# Swapping residues in a nanobody against a DUF4325 protein

The target is a DUF4325 domain-containing protein from Photobacterium galatheae, or possibly one domain of it. The binder is a nanobody of 125 residues. Every structure and binding effect described here is computed, and none has been measured.

Target sequence: MICFNEPIEITKKFNGLSTREGGAEARKYLLNCLNTENNIIIDLGNINLSPSFADECIGRLVEAIGLDQFRARVKLVNVSVSSRTLLKLVIYQRAKLTS

Starting binder: QVQLVESGGGSVQAGGSLRLSCAASGYTSSLKSMGWFRQAPGKEREGVAALVGRGRITYYADSVKGRFTVSLDNAKNTVYLQMNSLKPEDTALYYCAAARRSAIIPGDPDEYDYWGQGTQVTVSA

Numbering runs sequentially along each chain and follows no antibody scheme. The site on the target includes a strand running from Lys75 to Val77, a neighbouring strand carrying Ile41, and helices bearing Arg71, Arg84 and Lys88. It mixes hydrophobic surface with positive charge, and the nanobody meets it with its CDR2 and CDR3 loops. Each variant is made from, and compared with, the best design so far, called the template.

1. The I57F variant is predicted to bind the target far worse. In the template, CDR2's Ile57 rests against target Asn39, Ile41 and Lys75. Phenylalanine is also hydrophobic, though larger and flatter. The variant has no reliable docked structure, so the contacts cannot explain the loss. Ile57 stays.

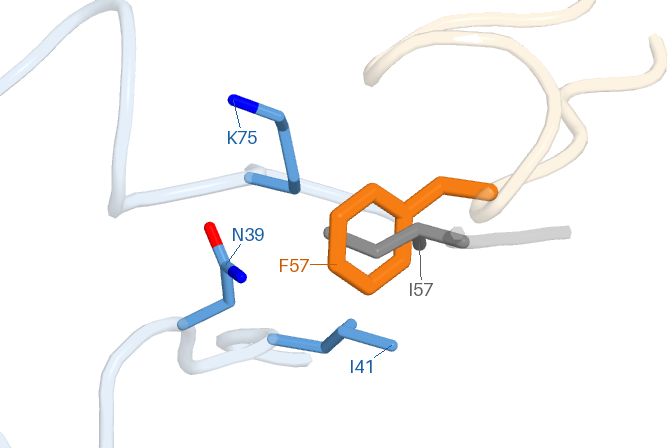
I57F beside target Asn39, Ile41 and Lys75, with the old side chain gray, the new one orange and target residues blue. These views use one predicted model apiece and draw its polar contacts as dashes; the text goes by what most predictions agree on, which may be fewer bonds.

2. The D108E variant is a much weaker predicted binder than the template. Asp108, in CDR3, lies against target Arg84 and forms a salt bridge with Lys88. Glutamate keeps the charge but adds a methylene. Again no trustworthy pose emerges to show what goes wrong, and the swap is dropped.

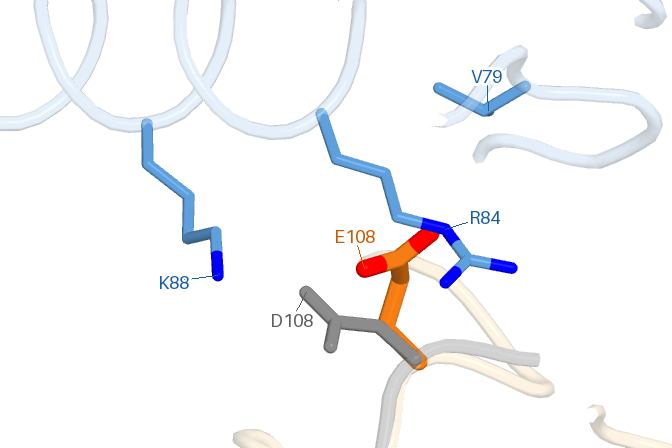
D108E laid onto the earlier design's pose, near target Val79, Arg84 and Lys88.

3. With P106V, predicted affinity improves. Pro106 only grazes target Leu76 and Val77, whereas Val106 sits against Lys75 and Val77 and makes a backbone hydrogen bond with Leu76. Valine has the backbone NH that proline lacks, plus a branched side chain suited to extended conformations, and together these probably help CDR3 pair with the target strand. The binder's Tyr59 also gains a hydrogen bond to target Asn78, and its Ile105 reaches Lys88. This variant becomes the template.

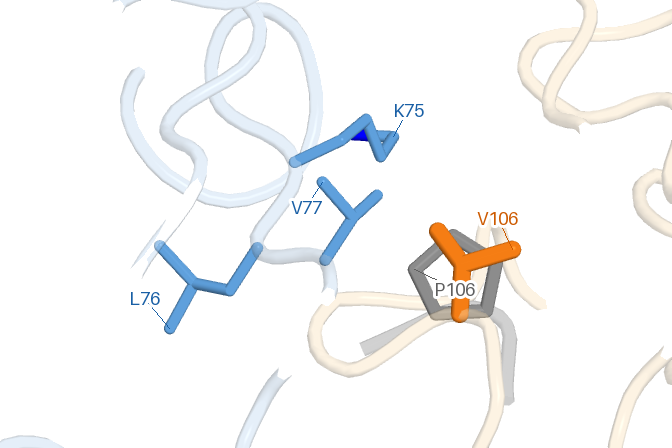
P106V with target Lys75, Leu76 and Val77.

4. D108E, now alongside Val106, is expected to strongly disfavor complex formation. Like aspartate, Glu108 contacts target Arg84 and bridges to Lys88, and it also leans on that lysine. Elsewhere, the binder's Glu111 gains a salt bridge with target Arg71, while Tyr59 loses its bond to Asn78. These changes hardly explain so large a drop, but charge alone seems insufficient here. Asp108 stays.

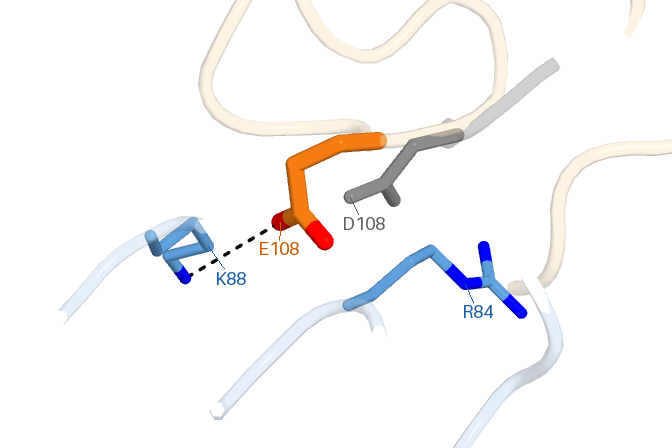
D108E with target Arg84 and Lys88.

5. In silico, R56Y+G107S should lower affinity. Arg56 in CDR2 only brushes target Asn39, and Tyr56 finds no lasting contact. Ser107 in CDR3 keeps glycine's backbone hydrogen bond to target Arg84. However, the binder's Tyr59 lets go of Asn78, and its Ile105 of Lys88. The cost cannot be assigned to either swap, and neither is kept.

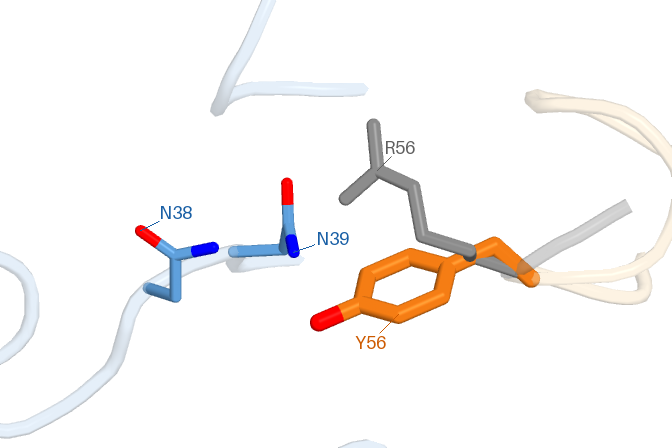
R56Y near target Asn38 and Asn39.

6. The T58I variant binds better, according to the prediction. Thr58 in CDR2 scarcely reaches target Ile41, while Ile58 settles against Ile41 and Lys75. Replacing a hydroxyl with more hydrocarbon plausibly suits an isoleucine and the aliphatic stem of a lysine. The binder's Ser102 gains a hydrogen bond to the target's Arg71 backbone, although Ile57 leaves Asn39 and Ile41, and Tyr59 releases Asn78. The template now carries P106V+T58I.

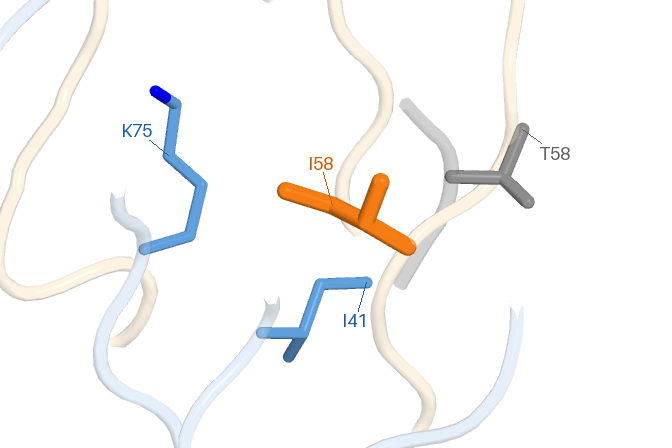
T58I with target Ile41 and Lys75.

7. The D108L variant is modelled as a far weaker binder. Leu108 lies against target Arg84 and Lys88 but cannot make aspartate's salt bridge. The binder's Ile105 and Gly107 also lose their hold on Arg84, and Ile58 leaves Ile41. Hydrophobic contact appears to be a poor substitute for a short acid between these basic residues, and the template stands.

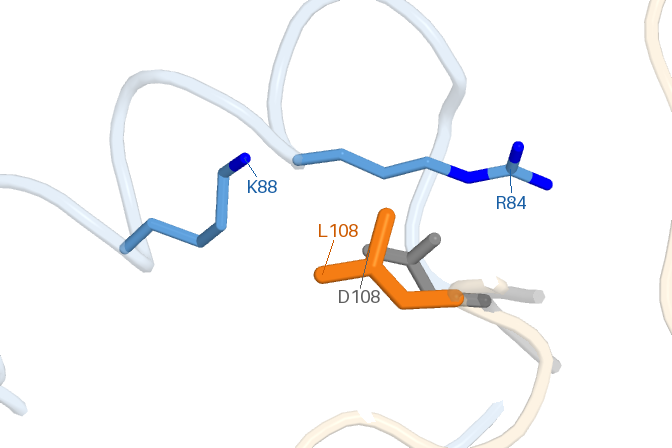
D108L with target Arg84 and Lys88.

8. With I57F on the current template, predicted affinity is essentially unaltered. Ile57 no longer has a consistent contact, whereas Phe57 spreads over target Asn39, Ile41, Arg73 and Lys75. The binder's Ala103 gains a backbone hydrogen bond to Lys75, and Ile105 meets Leu76. In exchange, Ile58 loses Ile41 and Lys75, and Ser102 loses its bond to the Arg71 backbone. Gains and losses seem to cancel, so the swap is not adopted. Compare variant 1: the same swap can fare differently on another template.

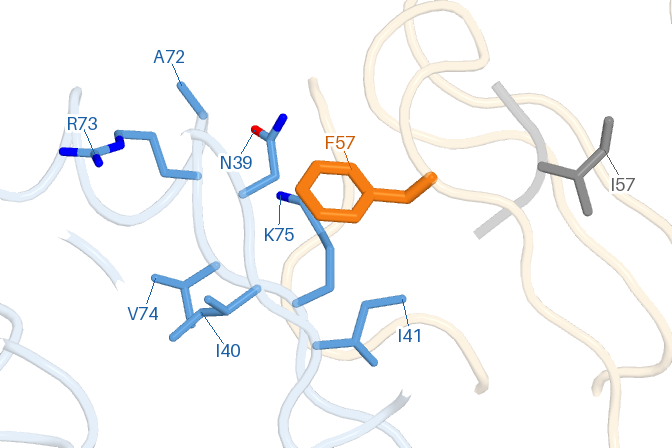
I57F, with the old binder laid onto the new pose, near target Asn39, Ile41, Arg73 and Lys75.

9. S102V+D110L is predicted to strongly disfavor complex formation. Ser102 hydrogen-bonds with target Arg71 and Lys75, while Val102, lacking a hydroxyl, merely rests on Lys75. Asp110 forms a salt bridge with target Lys88, which Leu110 hardly reaches. Both swaps remove polar contacts from CDR3, so either or both could be responsible. Both are discarded.

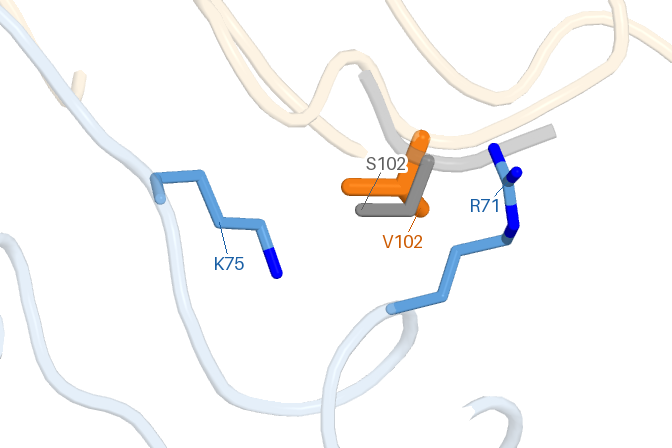
S102V with target Arg71 and Lys75.

10. In silico, G53D+R101E should reduce affinity. Neither glycine nor aspartate at CDR2 position 53 holds a contact. Arg101 in CDR3 sits near the like-charged target Arg71, so reversing its charge looks attractive, yet Glu101 lies against Arg71 without forming a salt bridge. The binder's Ile57 regains Ile41, but Ile58 loses Ile41 and Lys75, and Ser102 loses its bond to the Arg71 backbone. The template is unchanged.

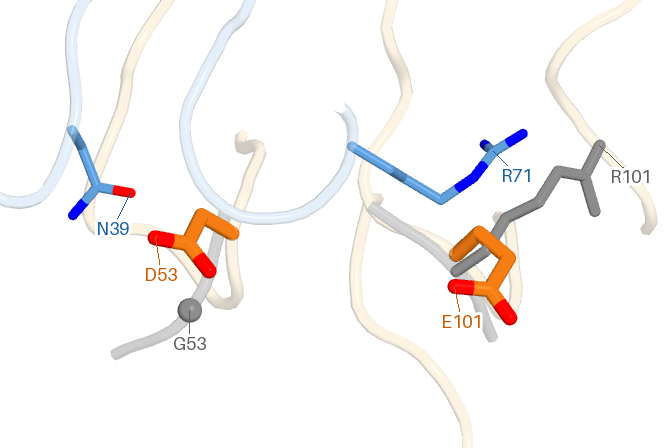
R101E and G53D, with target Asn39 and Arg71.

11. The G53D variant is predicted to bind about as well as the template. Where glycine has no stable contact, Asp53 just grazes target Ala72. The binder's Ile57 takes over Ile41 and Lys75 from Ile58, and Ala103 gains a backbone hydrogen bond to Lys75. The swap is not kept, but its neutrality suggests that R101E, alone or in combination, causes the loss in variant 10.

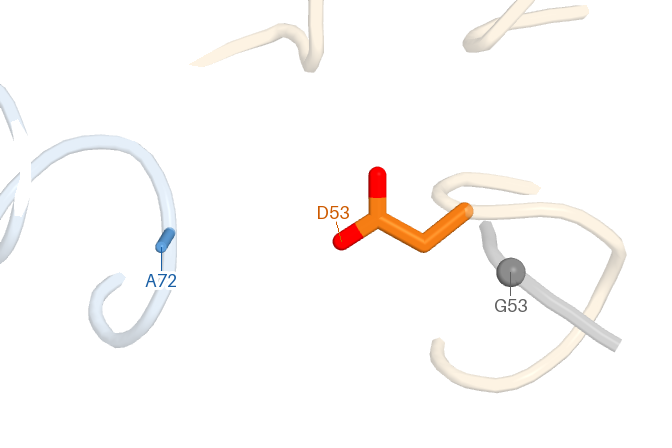
G53D near target Ala72.

12. The I105Y variant is a much weaker binder in the model. Ile105 in CDR3 nestles against target Val79, Arg84 and Lys88. Tyr105 keeps these and adds Leu76, but the binder's pose shifts. Ile57 displaces Ile58 on the target, and Arg101 moves away from Arg71. The bulky ring probably fits only by moving the whole binder, so touching more residues need not help. Ile105 stays.

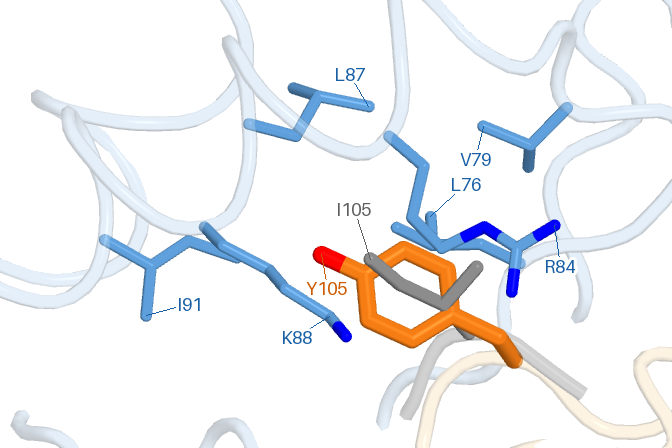
I105Y with target Leu76, Val79, Arg84 and Lys88.

13. With D108W, predicted affinity is severely compromised. Trp108 lies across target Arg84 and Lys88, without aspartate's salt bridge. The binder's Asp110 also loses its bridge to Lys88, Ile105 leaves that lysine, and Gly107 loses its backbone bond to Arg84. With glutamate and leucine also faring badly, this position appears to need both small size and negative charge. The swap is rejected.

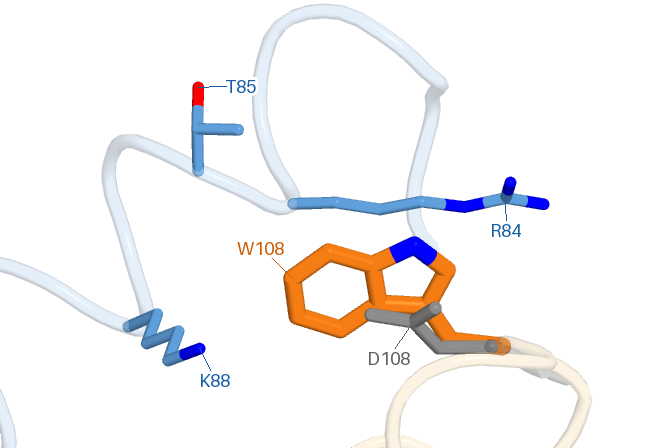
D108W with target Arg84, Thr85 and Lys88.

14. V106P, which restores the starting residue, is expected to strongly disfavor complex formation. Valine's contacts with target Lys75 and Val77 and its backbone bond to Leu76 give way to glancing contact with Lys75 and Leu76. The pose shifts, and the binder's Ile58 and Ile105 lose contacts too. This mirrors variant 3 and supports the idea that proline interrupts strand pairing. Val106 stays.

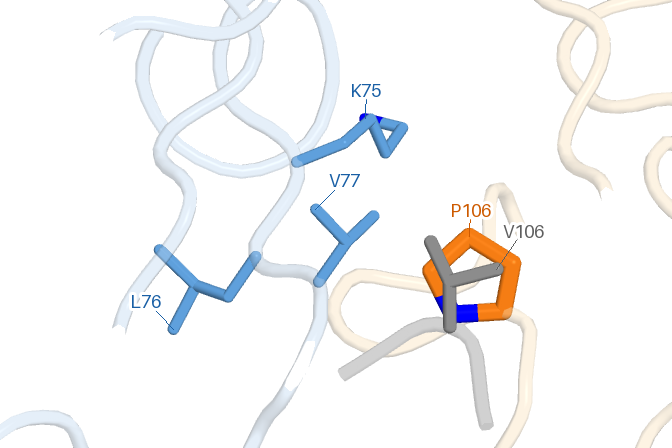
V106P with target Lys75, Leu76 and Val77.

15. In silico, A103Q should sharply lower affinity. Ala103 in CDR3 lightly touches target Val74 and Lys75. Gln103 makes a backbone hydrogen bond to Lys75, but its longer side chain finds no partner. The binder's Ile58 leaves Ile41, and Ser102 loses its bond to the Arg71 backbone. These modest changes do not account for the size of the loss. Alanine is retained.

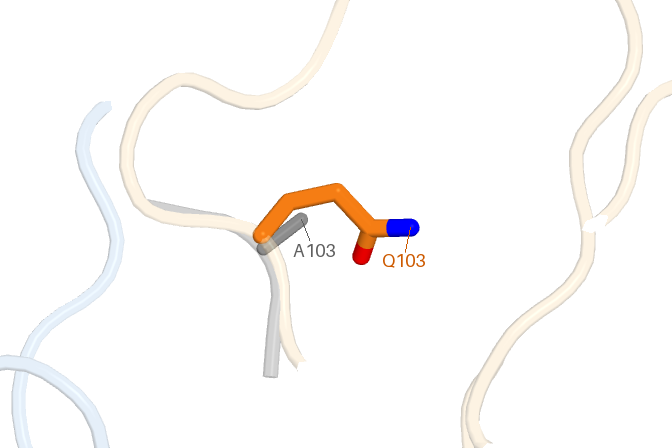
A103Q, with no target residue close enough to be drawn.

16. The R56Y+I105R variant is predicted to bind far worse. In the template, Arg56 skims target Phe4, Asn5 and Asn39, while Ile105 sits against Val79, Arg84 and Lys88. A long, positive side chain beside those basic residues could be unfavorable, but no dependable pose is available and the swaps cannot be separated. Neither is carried forward.

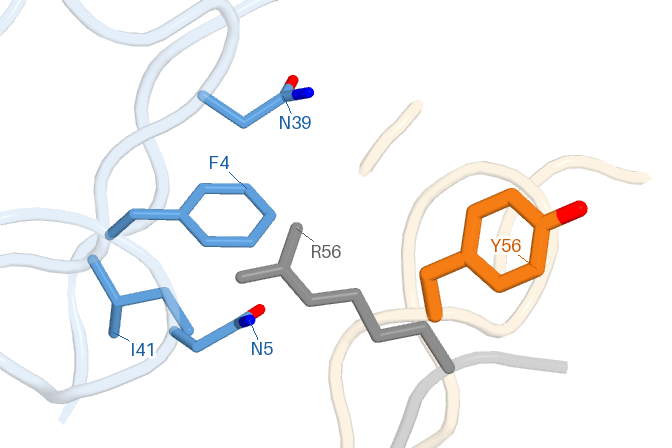
R56Y laid onto the earlier design's pose, near target Phe4, Asn5, Asn39 and Ile41.

17. The I104F variant is a far weaker predicted binder. Ile104 in CDR3 fits against target Phe70, Arg71 and Leu76, and its backbone bonds to Leu76. Phe104 keeps that bond and the Phe70 and Arg71 contacts, but trades side-chain contact with Leu76 for Ile91 and Tyr92. This hydrophobic patch seems to prefer a compact, branched shape to a ring. Ile104 stays.

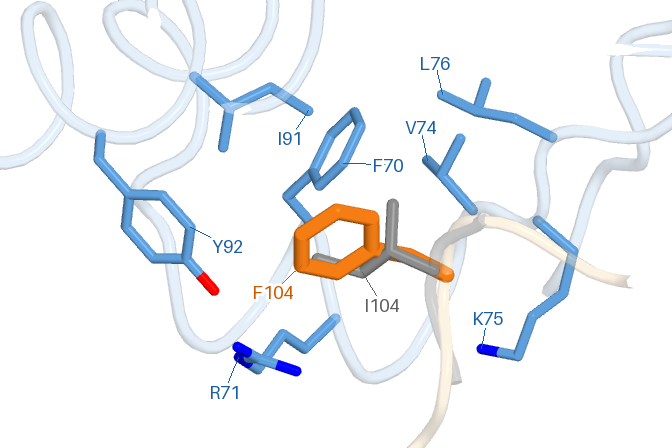
I104F with target Phe70, Arg71, Leu76, Ile91 and Tyr92.

18. With V106A, computed affinity falls steeply. Ala106 is left with faint contact to target Leu76, losing valine's backbone bond there and its contacts with Lys75 and Val77. The binder's Ile58 also leaves Ile41, and Ser102 loses its bond to the Arg71 backbone. Alanine has a backbone NH, so valine's advantage evidently involves its side chain as well. The template stands.

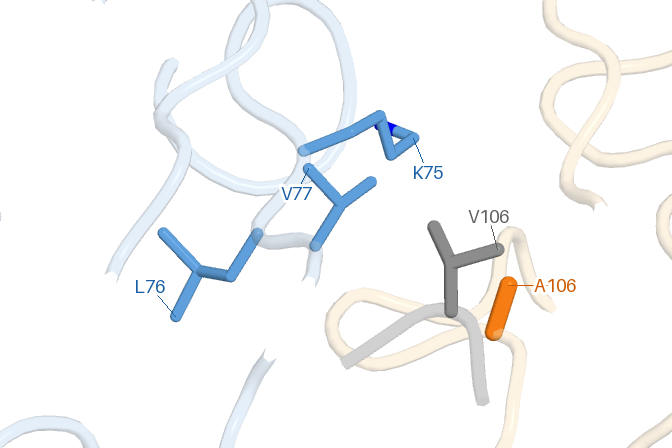
V106A with target Lys75, Leu76 and Val77.

19. G53D+I57F is predicted to favor complex formation. Neither Gly53 nor Ile57 holds a contact in the template. Now Asp53 brushes target Ala72 and Lys75, while Phe57 covers Asn39, Ile41, Arg73 and Lys75. The binder's Arg56 gains a hydrogen bond to the Ala72 backbone, Ala103 gains a backbone bond to Lys75, and Ile105 meets Leu76. Ile58 gives up Ile41 and Lys75, and Gly107 loses its bond to Arg84. Each swap alone is neutral on this template, so the gain appears to need both, perhaps because together they reposition CDR2. Both are kept.

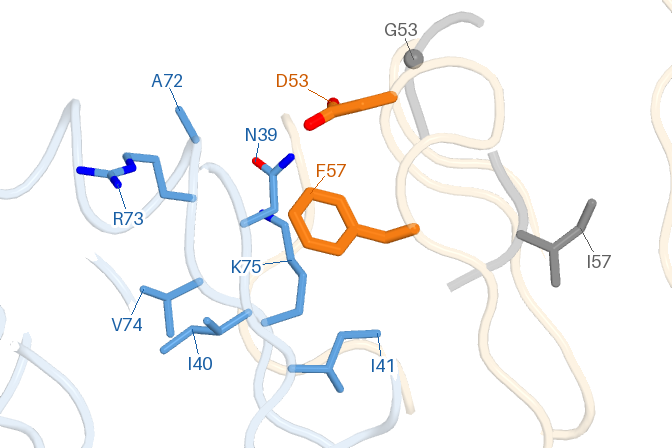
I57F and G53D, with the old binder laid onto the new pose, near target Asn39, Ile41, Ala72, Arg73 and Lys75.

The best design overall carries G53D+I57F+T58I+P106V. It is predicted to bind far better than the starting nanobody, and its interface is modelled with confidence.

Final binder: QVQLVESGGGSVQAGGSLRLSCAASGYTSSLKSMGWFRQAPGKEREGVAALVDRGRFIYYADSVKGRFTVSLDNAKNTVYLQMNSLKPEDTALYYCAAARRSAIIVGDPDEYDYWGQGTQVTVSA

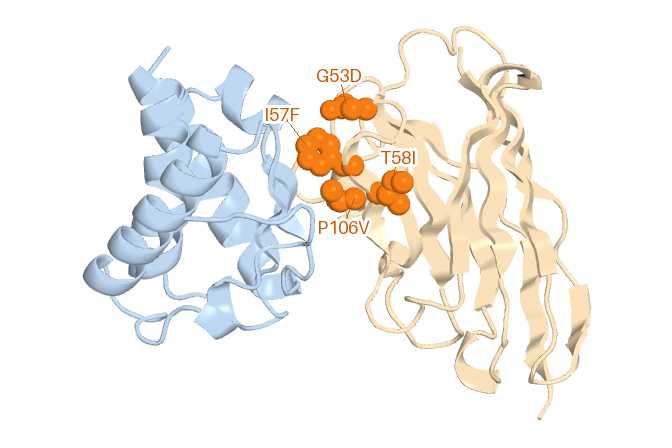
The whole final complex, with the target pale blue, the binder pale orange and side chains that differ from the start as orange spheres.

The predictions favor a CDR3 that pairs its backbone with the target strand at Lys75 and Leu76, using compact, branched hydrophobic side chains: Ile104, Ile105 and Val106. Ala103 beside them is best left small. Polar binder residues flank this core, with Ser102 bonding to target Arg71 and Lys75, and Asp108 and Asp110 bridging to Lys88. The case for Asp108 is the firmest, since the other two are changed only together.

In CDR2, they favor hydrophobic cover over target Ile41 and Lys75. Ile58 first improves it, and Phe57 finally supplies it, helping only when accompanied by Asp53. The binder's Arg56 and Tyr59 complete the contact at target Ala72 and Val77.

The predictions argue against aromatic rings at binder positions 104 and 105, proline or alanine at 106, glutamine at 103, and longer or hydrophobic residues at 108. Reversing the charge at 101 also appears unhelpful, despite the target's nearby Arg71.